# Nanobody swaps against a cupredoxin-like protein

The target is a cupredoxin-like protein from Gammaproteobacteria.

Target sequence: MSTRMIRIFAFAAACVAVAAQADELPAYKLTVTDAGFEPSTLEVTAGQRFRLDVTNASKAPIEFESKPLKKEKIIAAGASTTLEFQALKPGGYKFVNEFRETEKAGQGEIVAH

Starting nanobody, numbered sequentially along the chain: QVQLVETGGGLVQPGGSLRLSCTASGFTDKLRFVTWYRQAPGKQRELVAVIRFDKDKTNYTDSVRGRFTISRDNTKNMVYLQMNSLKPEDTAVYYCNVDTNDSWGQGTQVTVSS

Backbone model:
């Protein structure tokens, strides 16, 4: 009398990989040609900060301007720049090429949803 | 053929000022805008400032805003770049250009060094 059998099942330690939080913002592309903005309506995720990569593929300087987003940037012909934006509430946010603001080709909109 | 002449460059100490001049000739259309660019050694040419004649508006790259002023004198057919509070990072060859013209002048050297 005294056969003691202890079976210990070792729980495999769950390796919770704590992923380092990436610092990269989602990036959207906007191209400016002589025909205008491509796309003319840019859809972004509301509530999330983001980057906008703007390429001026036209033959003239442009001025990206959005009064509701308080952004203004001049971009040389053939150049690119990156703009950062705060998280947006759902809605439409107009932008223009200030050099062509009265033309449809100089108009665009960011739509957050 | 468009001819572009930049003048007024030189050697200055940090915090100094220079005024560049741009003369453009040989064009057949009314000018819409004049742009200043600069190119540092080993770097791409970058936009510095633009003056838009049809809207009487100016704009600048962020690194020079508040320090540089682009202006024109229609009586002399000249465009200027007033550069104040110069920094070593402003060292470059400065060029002007007009509208969509794709040829360049010789530029003018600006050197900011102590």
């Amino acid at each position: 009398m005294s056969t003691r059998m202890i079976r210990i099942f070792a729980f495999a330690a769950a390796c919770v990989a704590v992923a380092a939080q990436a610092d990269e913002l989602p990036a959207y592309k906007l191209t400016v040609t002589d025909a205008g903005f491509e796309p003319s309506t840019l859809e972004v995720t509301a509530g999330q900060r983001f980057r906008l990569d703007v390429t001026n593929a036209s033959k003239a300087p442009i001025e990206f301007e959005s009064k509701p987003l308080k952004k203004e940037k001049i971009i040389a012909a053939g150049a690119s720049t990156t703009l950062e934006f705060q998280a947006l509430k759902p809605g439409g946010y107009k932008f223009v090429n200030e050099f062509r603001e009265t033309e449809k080709a100089g108009q665009g909109e960011i739509v957050a949803h | 053929q468009v001819q572009l002449v930049e003048t007024g460059g030189g050697l200055v100490q940090p915090g100094g000022s220079l005024r560049l001049s741009c003369t453009a000739s040989g064009f057949t259309d009314k000018l819409r805008f004049v742009t200043w660019y600069r190119q540092a050694p080993g770097k791409q040419r970058e936009l510095v400032a633009v003056i838009r004649f049809d809207k009487d508006k100016t704009n600048y790259t962020d690194s020079v805003r508040g320090r540089f002023t682009i202006s024109r004198d229609n009586t002399k057919n000249m465009v200027y770049l007033q550069m104040n509070s110069l920094k070593p990072e402003d060292t470059a060859v400065y060029y002007c250009n007009v509208d969509t013209n794709d040829s360049w002048g010789q530029g003018t050297q600006v050197t900011v060094s102590s």

All structures and outcomes here are computed predictions that only experiments could confirm.

## Step 1: V50G, N59W, D99L

With V50G and N59W in CDR2 and D99L in CDR3, predicted binding is weaker, so the starting design stays. There, binder V50 rests against target I74 and F99, N59 hydrogen-bonds to target E63 and E72, and D99 has no steady partner. The variant cannot be placed reliably, but glycine may leave a hydrophobic gap while tryptophan crowds an acidic patch.

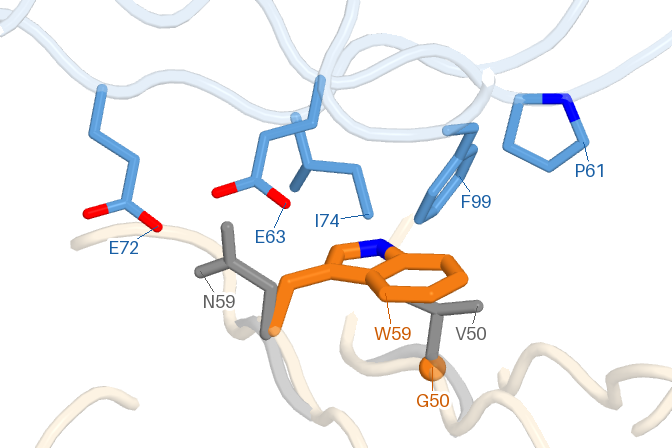
N59W and V50G laid onto the earlier pose, with old side chains gray, new ones orange, and target P61, E63, E72, I74 and F99 blue. Here and below, any dashes link polar atoms that lie close in one sampled model; the discussion ignores those that don't recur across predictions.

## Step 2: T100V

The CDR3 swap T100V leaves predicted binding about the same and is not kept. Threonine touches target K59 and A60, whereas the similarly sized valine touches only A60. The hydroxyl appears to contribute little.

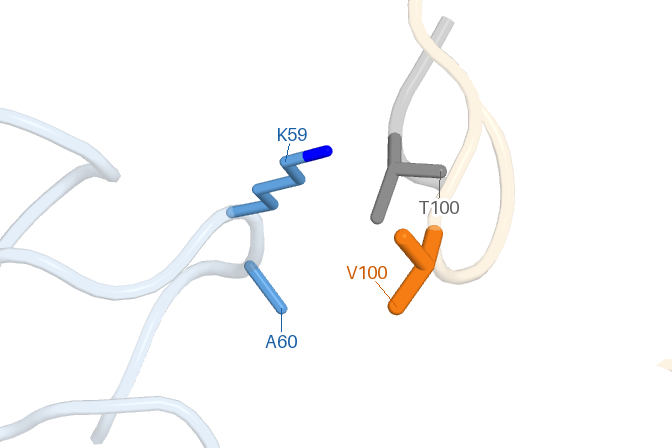
T100V beside target K59 and A60.

## Step 3: F33M, V50Y, R52I

Combining F33M in CDR1 with V50Y and R52I in CDR2 gives a poorer predicted binder, which is dropped. Originally, binder F33 lies on target A60 and P61, V50 meets target I74 and F99, and R52 hydrogen-bonds to the backbone of target E98 and F99. No dependable pose emerges, so a lost ring, crowding at position 50 and lost hydrogen bonds all remain possible causes.

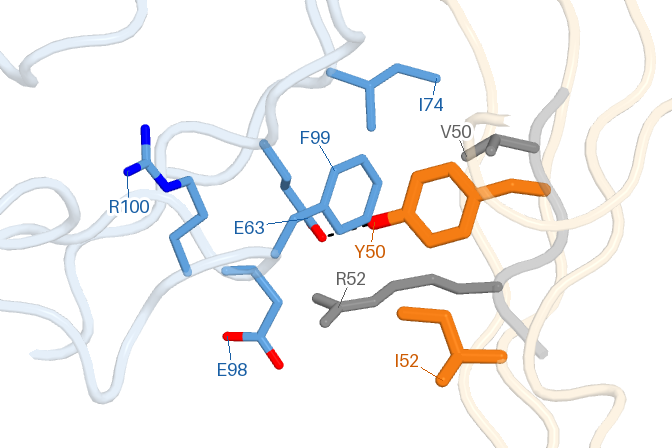
V50Y and R52I near target E63, I74, E98 and F99.

## Step 4: F33Y, K55S, T100D

The variant with F33Y, K55S and T100D, one swap in each CDR, ranks about level with the start and is set aside. The pose shifts: binder Y33 keeps target P61 but loses A60, and position 100 moves from target K59 and A60 to P61. Serine gives up binder K55's salt bridge to target E101, which suggests that this bridge is dispensable or its loss is offset.

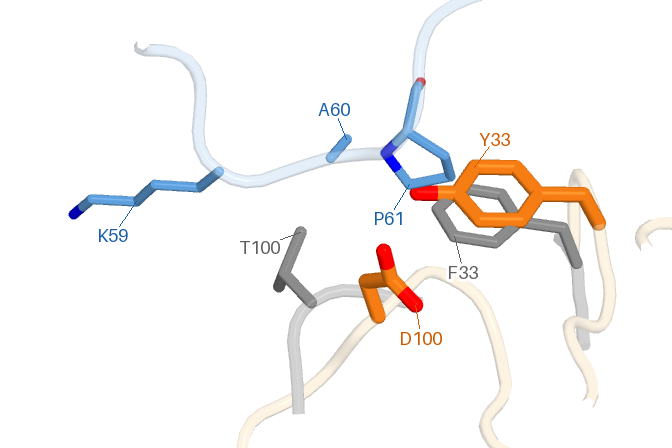
F33Y and T100D with target K59, A60 and P61.

## Step 5: F33Y, N59K, T100D

With F33Y, N59K and T100D, the modelled interaction gets stronger, making this the best design so far. Binder K59 replaces asparagine's hydrogen bonds with salt bridges to target E63 and E98, and also lies against I74 and F99. Binder Y33 reaches target F99 as well as A60 and P61, while D100 touches the target's K59.

Lysine's long, flexible chain and charged tip suit a hydrophobic patch bordered by glutamates. The other two swaps also appear in step 4, which points toward N59K, although that step's K55S prevents a clean comparison.

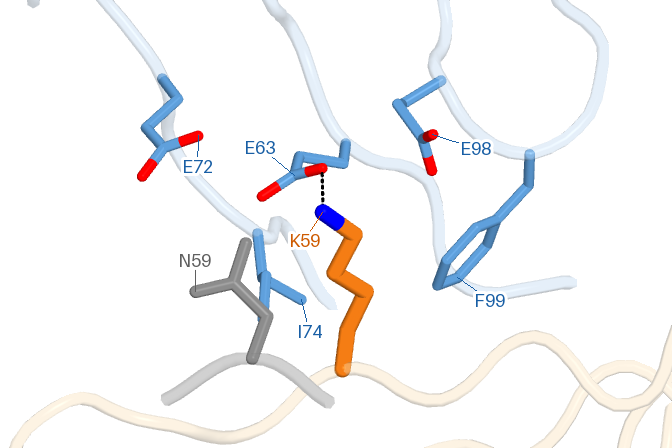
N59K among target E63, E72, I74, E98 and F99.

## Step 6: R52L, D100N

R52L in CDR2 and D100N in CDR3 make little difference to predicted binding, and neither is carried forward. Leucine still touches target F99 but lacks arginine's hydrogen bond to its backbone, and binder N100 loses contact with target K59. Neither lost contact seems essential.

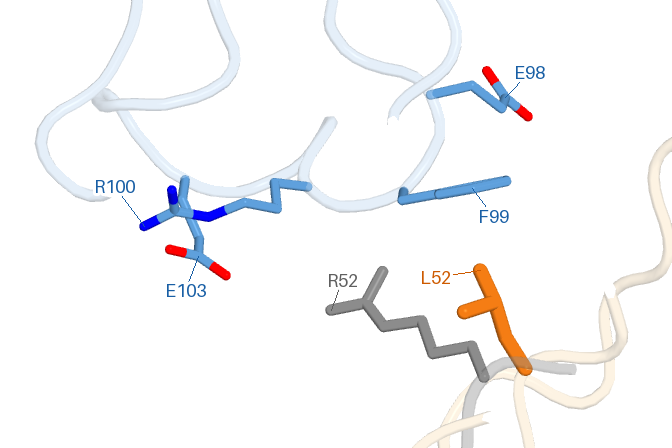
R52L near target E98, F99, R100 and E103.

## Step 7: Y33F, R52K, K59R

After Y33F in CDR1 and R52K and K59R in CDR2, the design ranks lower and is discarded. In the best design so far, all three binder positions touch target F99, and K59 pairs with target E63 and E98. The variant's placement is uncertain. Because charge and aromatic character are preserved, the decline suggests that side-chain shape or hydrogen-bonding geometry also matters.

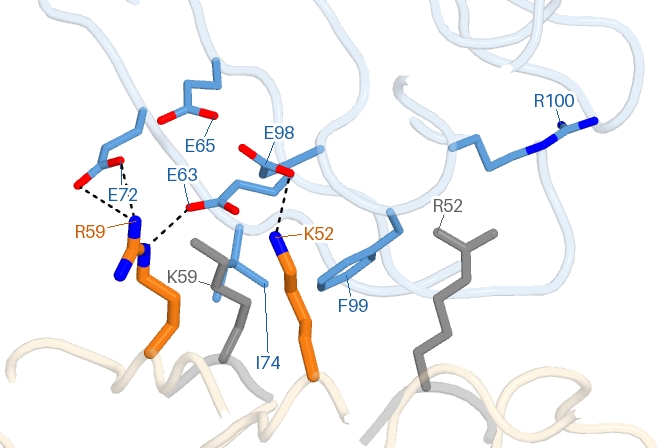
K59R and R52K with target E63, E65, E72, E98 and F99.

## Step 8: T35I, D102Y

Swapping in T35I in CDR1 and D102Y in CDR3 leaves the ranking essentially unchanged, so the step 5 design stays. Isoleucine settles against target P61, which threonine only grazes, while binder position 102 has no steady partner either way. Binder R52 gains a hydrogen bond to the target E98 backbone, and binder K59 a salt bridge to target E72. Extra contacts need not make a better predicted binder.

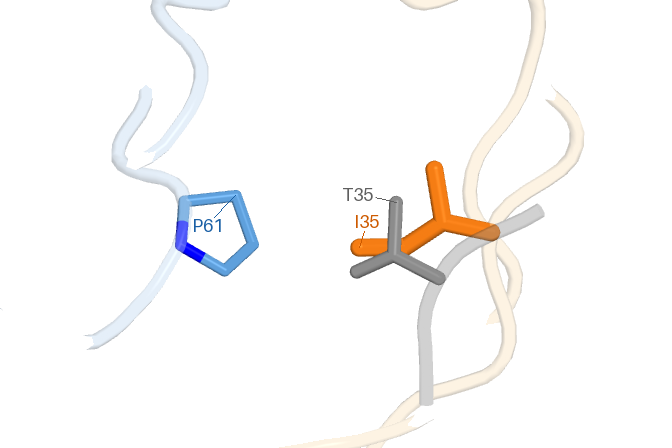
T35I next to target P61.

## Step 9: V50L, R52S, D99R

V50L and R52S in CDR2, with D99R in CDR3, make predicted binding far weaker and are dropped. Beforehand, binder V50 sits against target P61 and F99, R52 bonds to the F99 backbone, and D99 has no lasting contact. Leucine may not fit valine's space, or the new arginine may be repelled by target K59, but there is no trustworthy pose to check either idea.

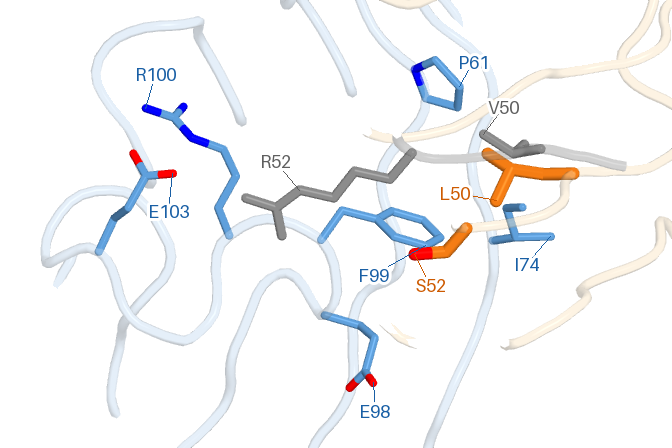
V50L and R52S near target P61, I74, E98 and F99.

## Step 10: Y33T, D100E

With Y33T in CDR1 and D100E in CDR3, the modelled interaction gets weaker, and the swaps are not kept. Binder Y33 spans target A60, P61 and F99, while D100 touches target K59. The new arrangement is unresolved, though threonine is probably too small to cover the surface that the ring does.

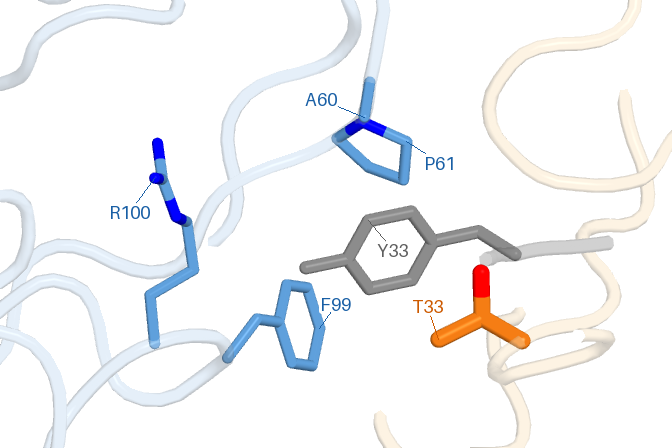
Y33T with target A60, P61, F99 and R100.

## Step 11: V34L, R52A

V34L in CDR1 and R52A in CDR2 give a better predicted binder, which becomes the best design so far. Binder position 34 has no steady target contact before or after. Alanine loses arginine's backbone hydrogen bond but still touches target F99.

Nearby, binder K57 gains contact with target F99 and a hydrogen bond to the E98 backbone. Binder D100 forms a salt bridge with target K59, while the binder's own K59 leaves target I74. Removing the bulky arginine may let K57 move in, but an indirect effect of V34L cannot be excluded.

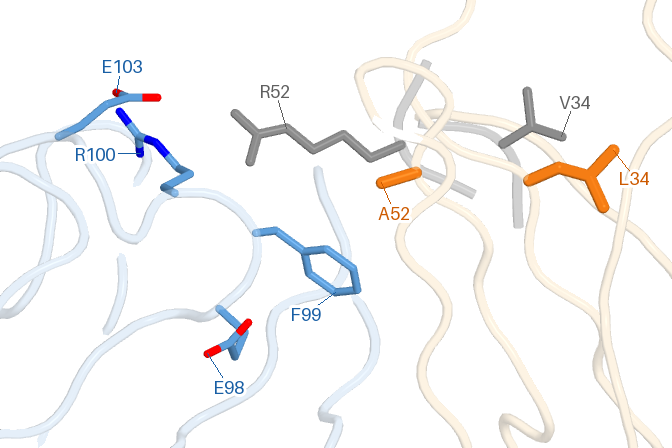
R52A and V34L shown with target E98, F99, R100 and E103.

## Step 12: K59F, D100Y

The design carrying K59F in CDR2 and D100Y in CDR3 ranks far lower and is discarded. Neutral rings cannot make the salt bridges from binder K59 to target E63 and E98, or from binder D100 to target K59. Lost charge pairing is a plausible cause, although the variant has no reliable pose.

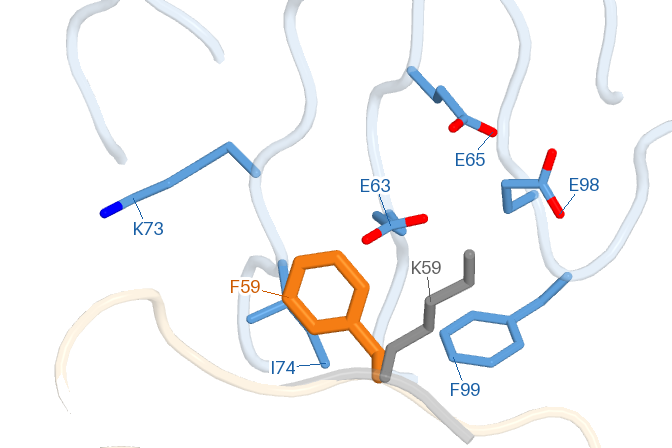
K59F laid onto the earlier pose, near target E63, E65, I74, E98 and F99.

## Step 13: R32K, F53S

With R32K in CDR1 and F53S in CDR2, predicted binding is stronger, and both are carried forward. Binder R32 only brushes target A60, and K32, F53 and S53 make no steady contact. Elsewhere, binder K59 gains a salt bridge to target E65, T61 meets target I74 as V50 leaves it, and D100 loses its bridge to target K59. The swapped residues' own contacts do not explain the gain, which may come from the loops settling differently.

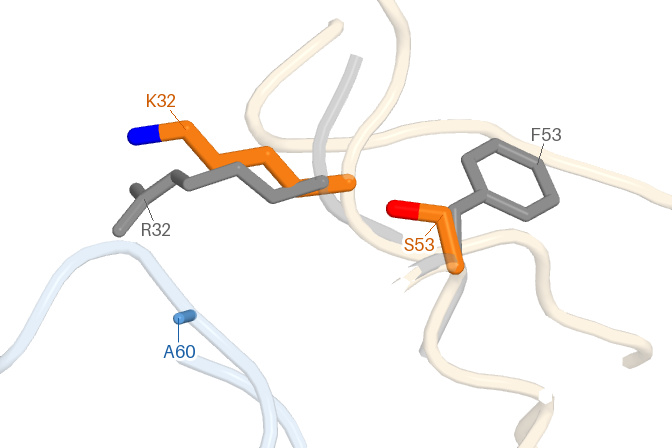
R32K and F53S shown with target A60.

## Step 14: D99G

D99G alone, in CDR3, ranks higher and joins the best design so far. Aspartate just grazes target K59, while glycine lightly brushes target K59, A60, P61 and A77. Binder N101 also gains a hydrogen bond to the target A77 backbone. Glycine's small size and backbone freedom may let the loop lie closer.

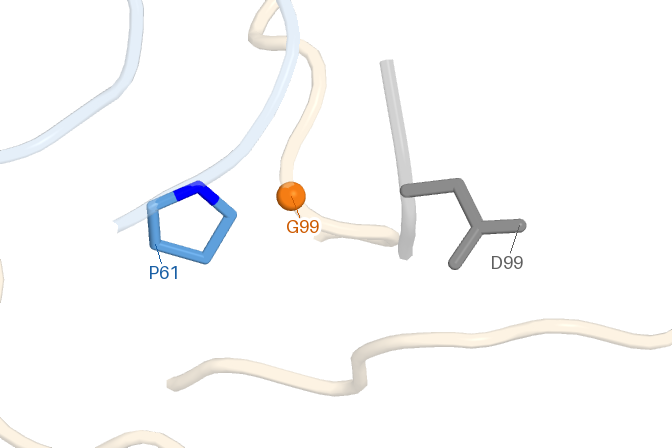
D99G beside target P61.

## Step 15: A52L, D54G, K57H

The CDR2 swaps A52L, D54G and K57H yield a much poorer predicted binder and are dropped. Before them, binder A52 touches target F99, and D54 has no steady partner. Binder K57 lies on target F99, bonds to the E98 backbone and forms salt bridges with E98 and E101.

The variant cannot be placed with confidence, but a shorter, mostly neutral histidine is unlikely to do all that. Leucine is tolerated at position 52 in step 6, though here it may undo any benefit of alanine.

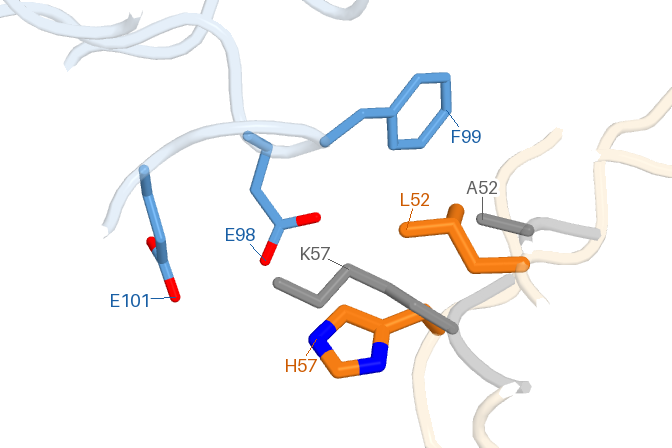
K57H and A52L with target E98, F99 and E101.

## Step 16: K59I, N101Y

With K59I in CDR2 and N101Y in CDR3, the modelled interaction gets much weaker, so neither stays. Isoleucine cannot reproduce binder K59's salt bridges to target E63 and E65, and tyrosine may be too large to replace N101 against the target A77 backbone. The new pose is uncertain, and either swap could be responsible.

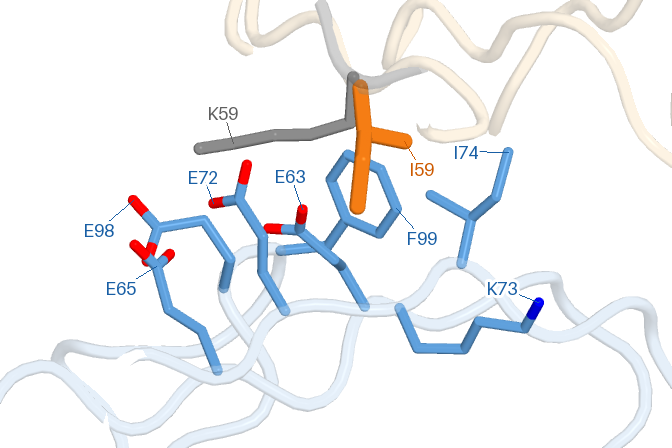
K59I laid onto the earlier pose, among target E63, E65, E72, E98 and F99.

## Step 17: Y33E, T35N, V50T

Y33E and T35N in CDR1, with V50T in CDR2, leave predicted binding far weaker and are not kept. Binder Y33 and V50 both cover target P61 and F99, and T35 skims P61. No convincing pose results. The swaps probably bring too much polarity to a hydrophobic patch, along with a negative charge near the target's glutamates.

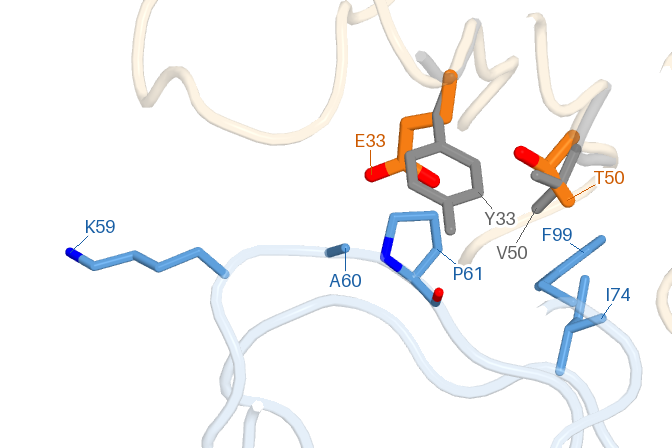
Y33E and V50T laid onto the earlier pose, near target K59, A60, P61, I74 and F99.

## The final design and what the target wants

The overall best is the step 14 design, which ranks far higher than the start and has a confidently predicted interface. It carries R32K, F33Y, V34L, R52A, F53S, N59K, D99G and T100D.

Final sequence: QVQLVETGGGLVQPGGSLRLSCTASGFTDKLKYLTWYRQAPGKQRELVAVIASDKDKTKYTDSVRGRFTISRDNTKNMVYLQMNSLKPEDTAVYYCNVGDNDSWGQGTQVTVSS

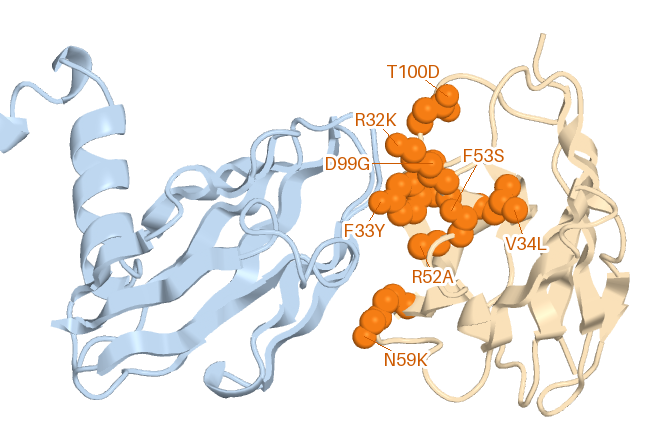
The final complex, with the target pale blue, the binder pale orange and side chains that differ from the start as orange spheres.

The predictions favor close hydrophobic cover for target A60, P61 and F99: an aromatic ring at binder position 33, valine at 50 and a small alanine at 52. Binder framework residues Y37, L47 and T61 extend that cover over target I74 and A76.

The surrounding glutamates favor positive partners. Binder K57 pairs with target E98 and E101, binder K59 with target E63 and E65, and framework R65 with target E72. In CDR3, glycine is favored at 99, apparently helping N101 reach the target A77 backbone.

The predictions argue against replacing the lysines at 57 and 59, losing the ring at 33, or changing the size or polarity of V50. Each of those warnings comes from combined swaps, so the cost of any single change remains uncertain.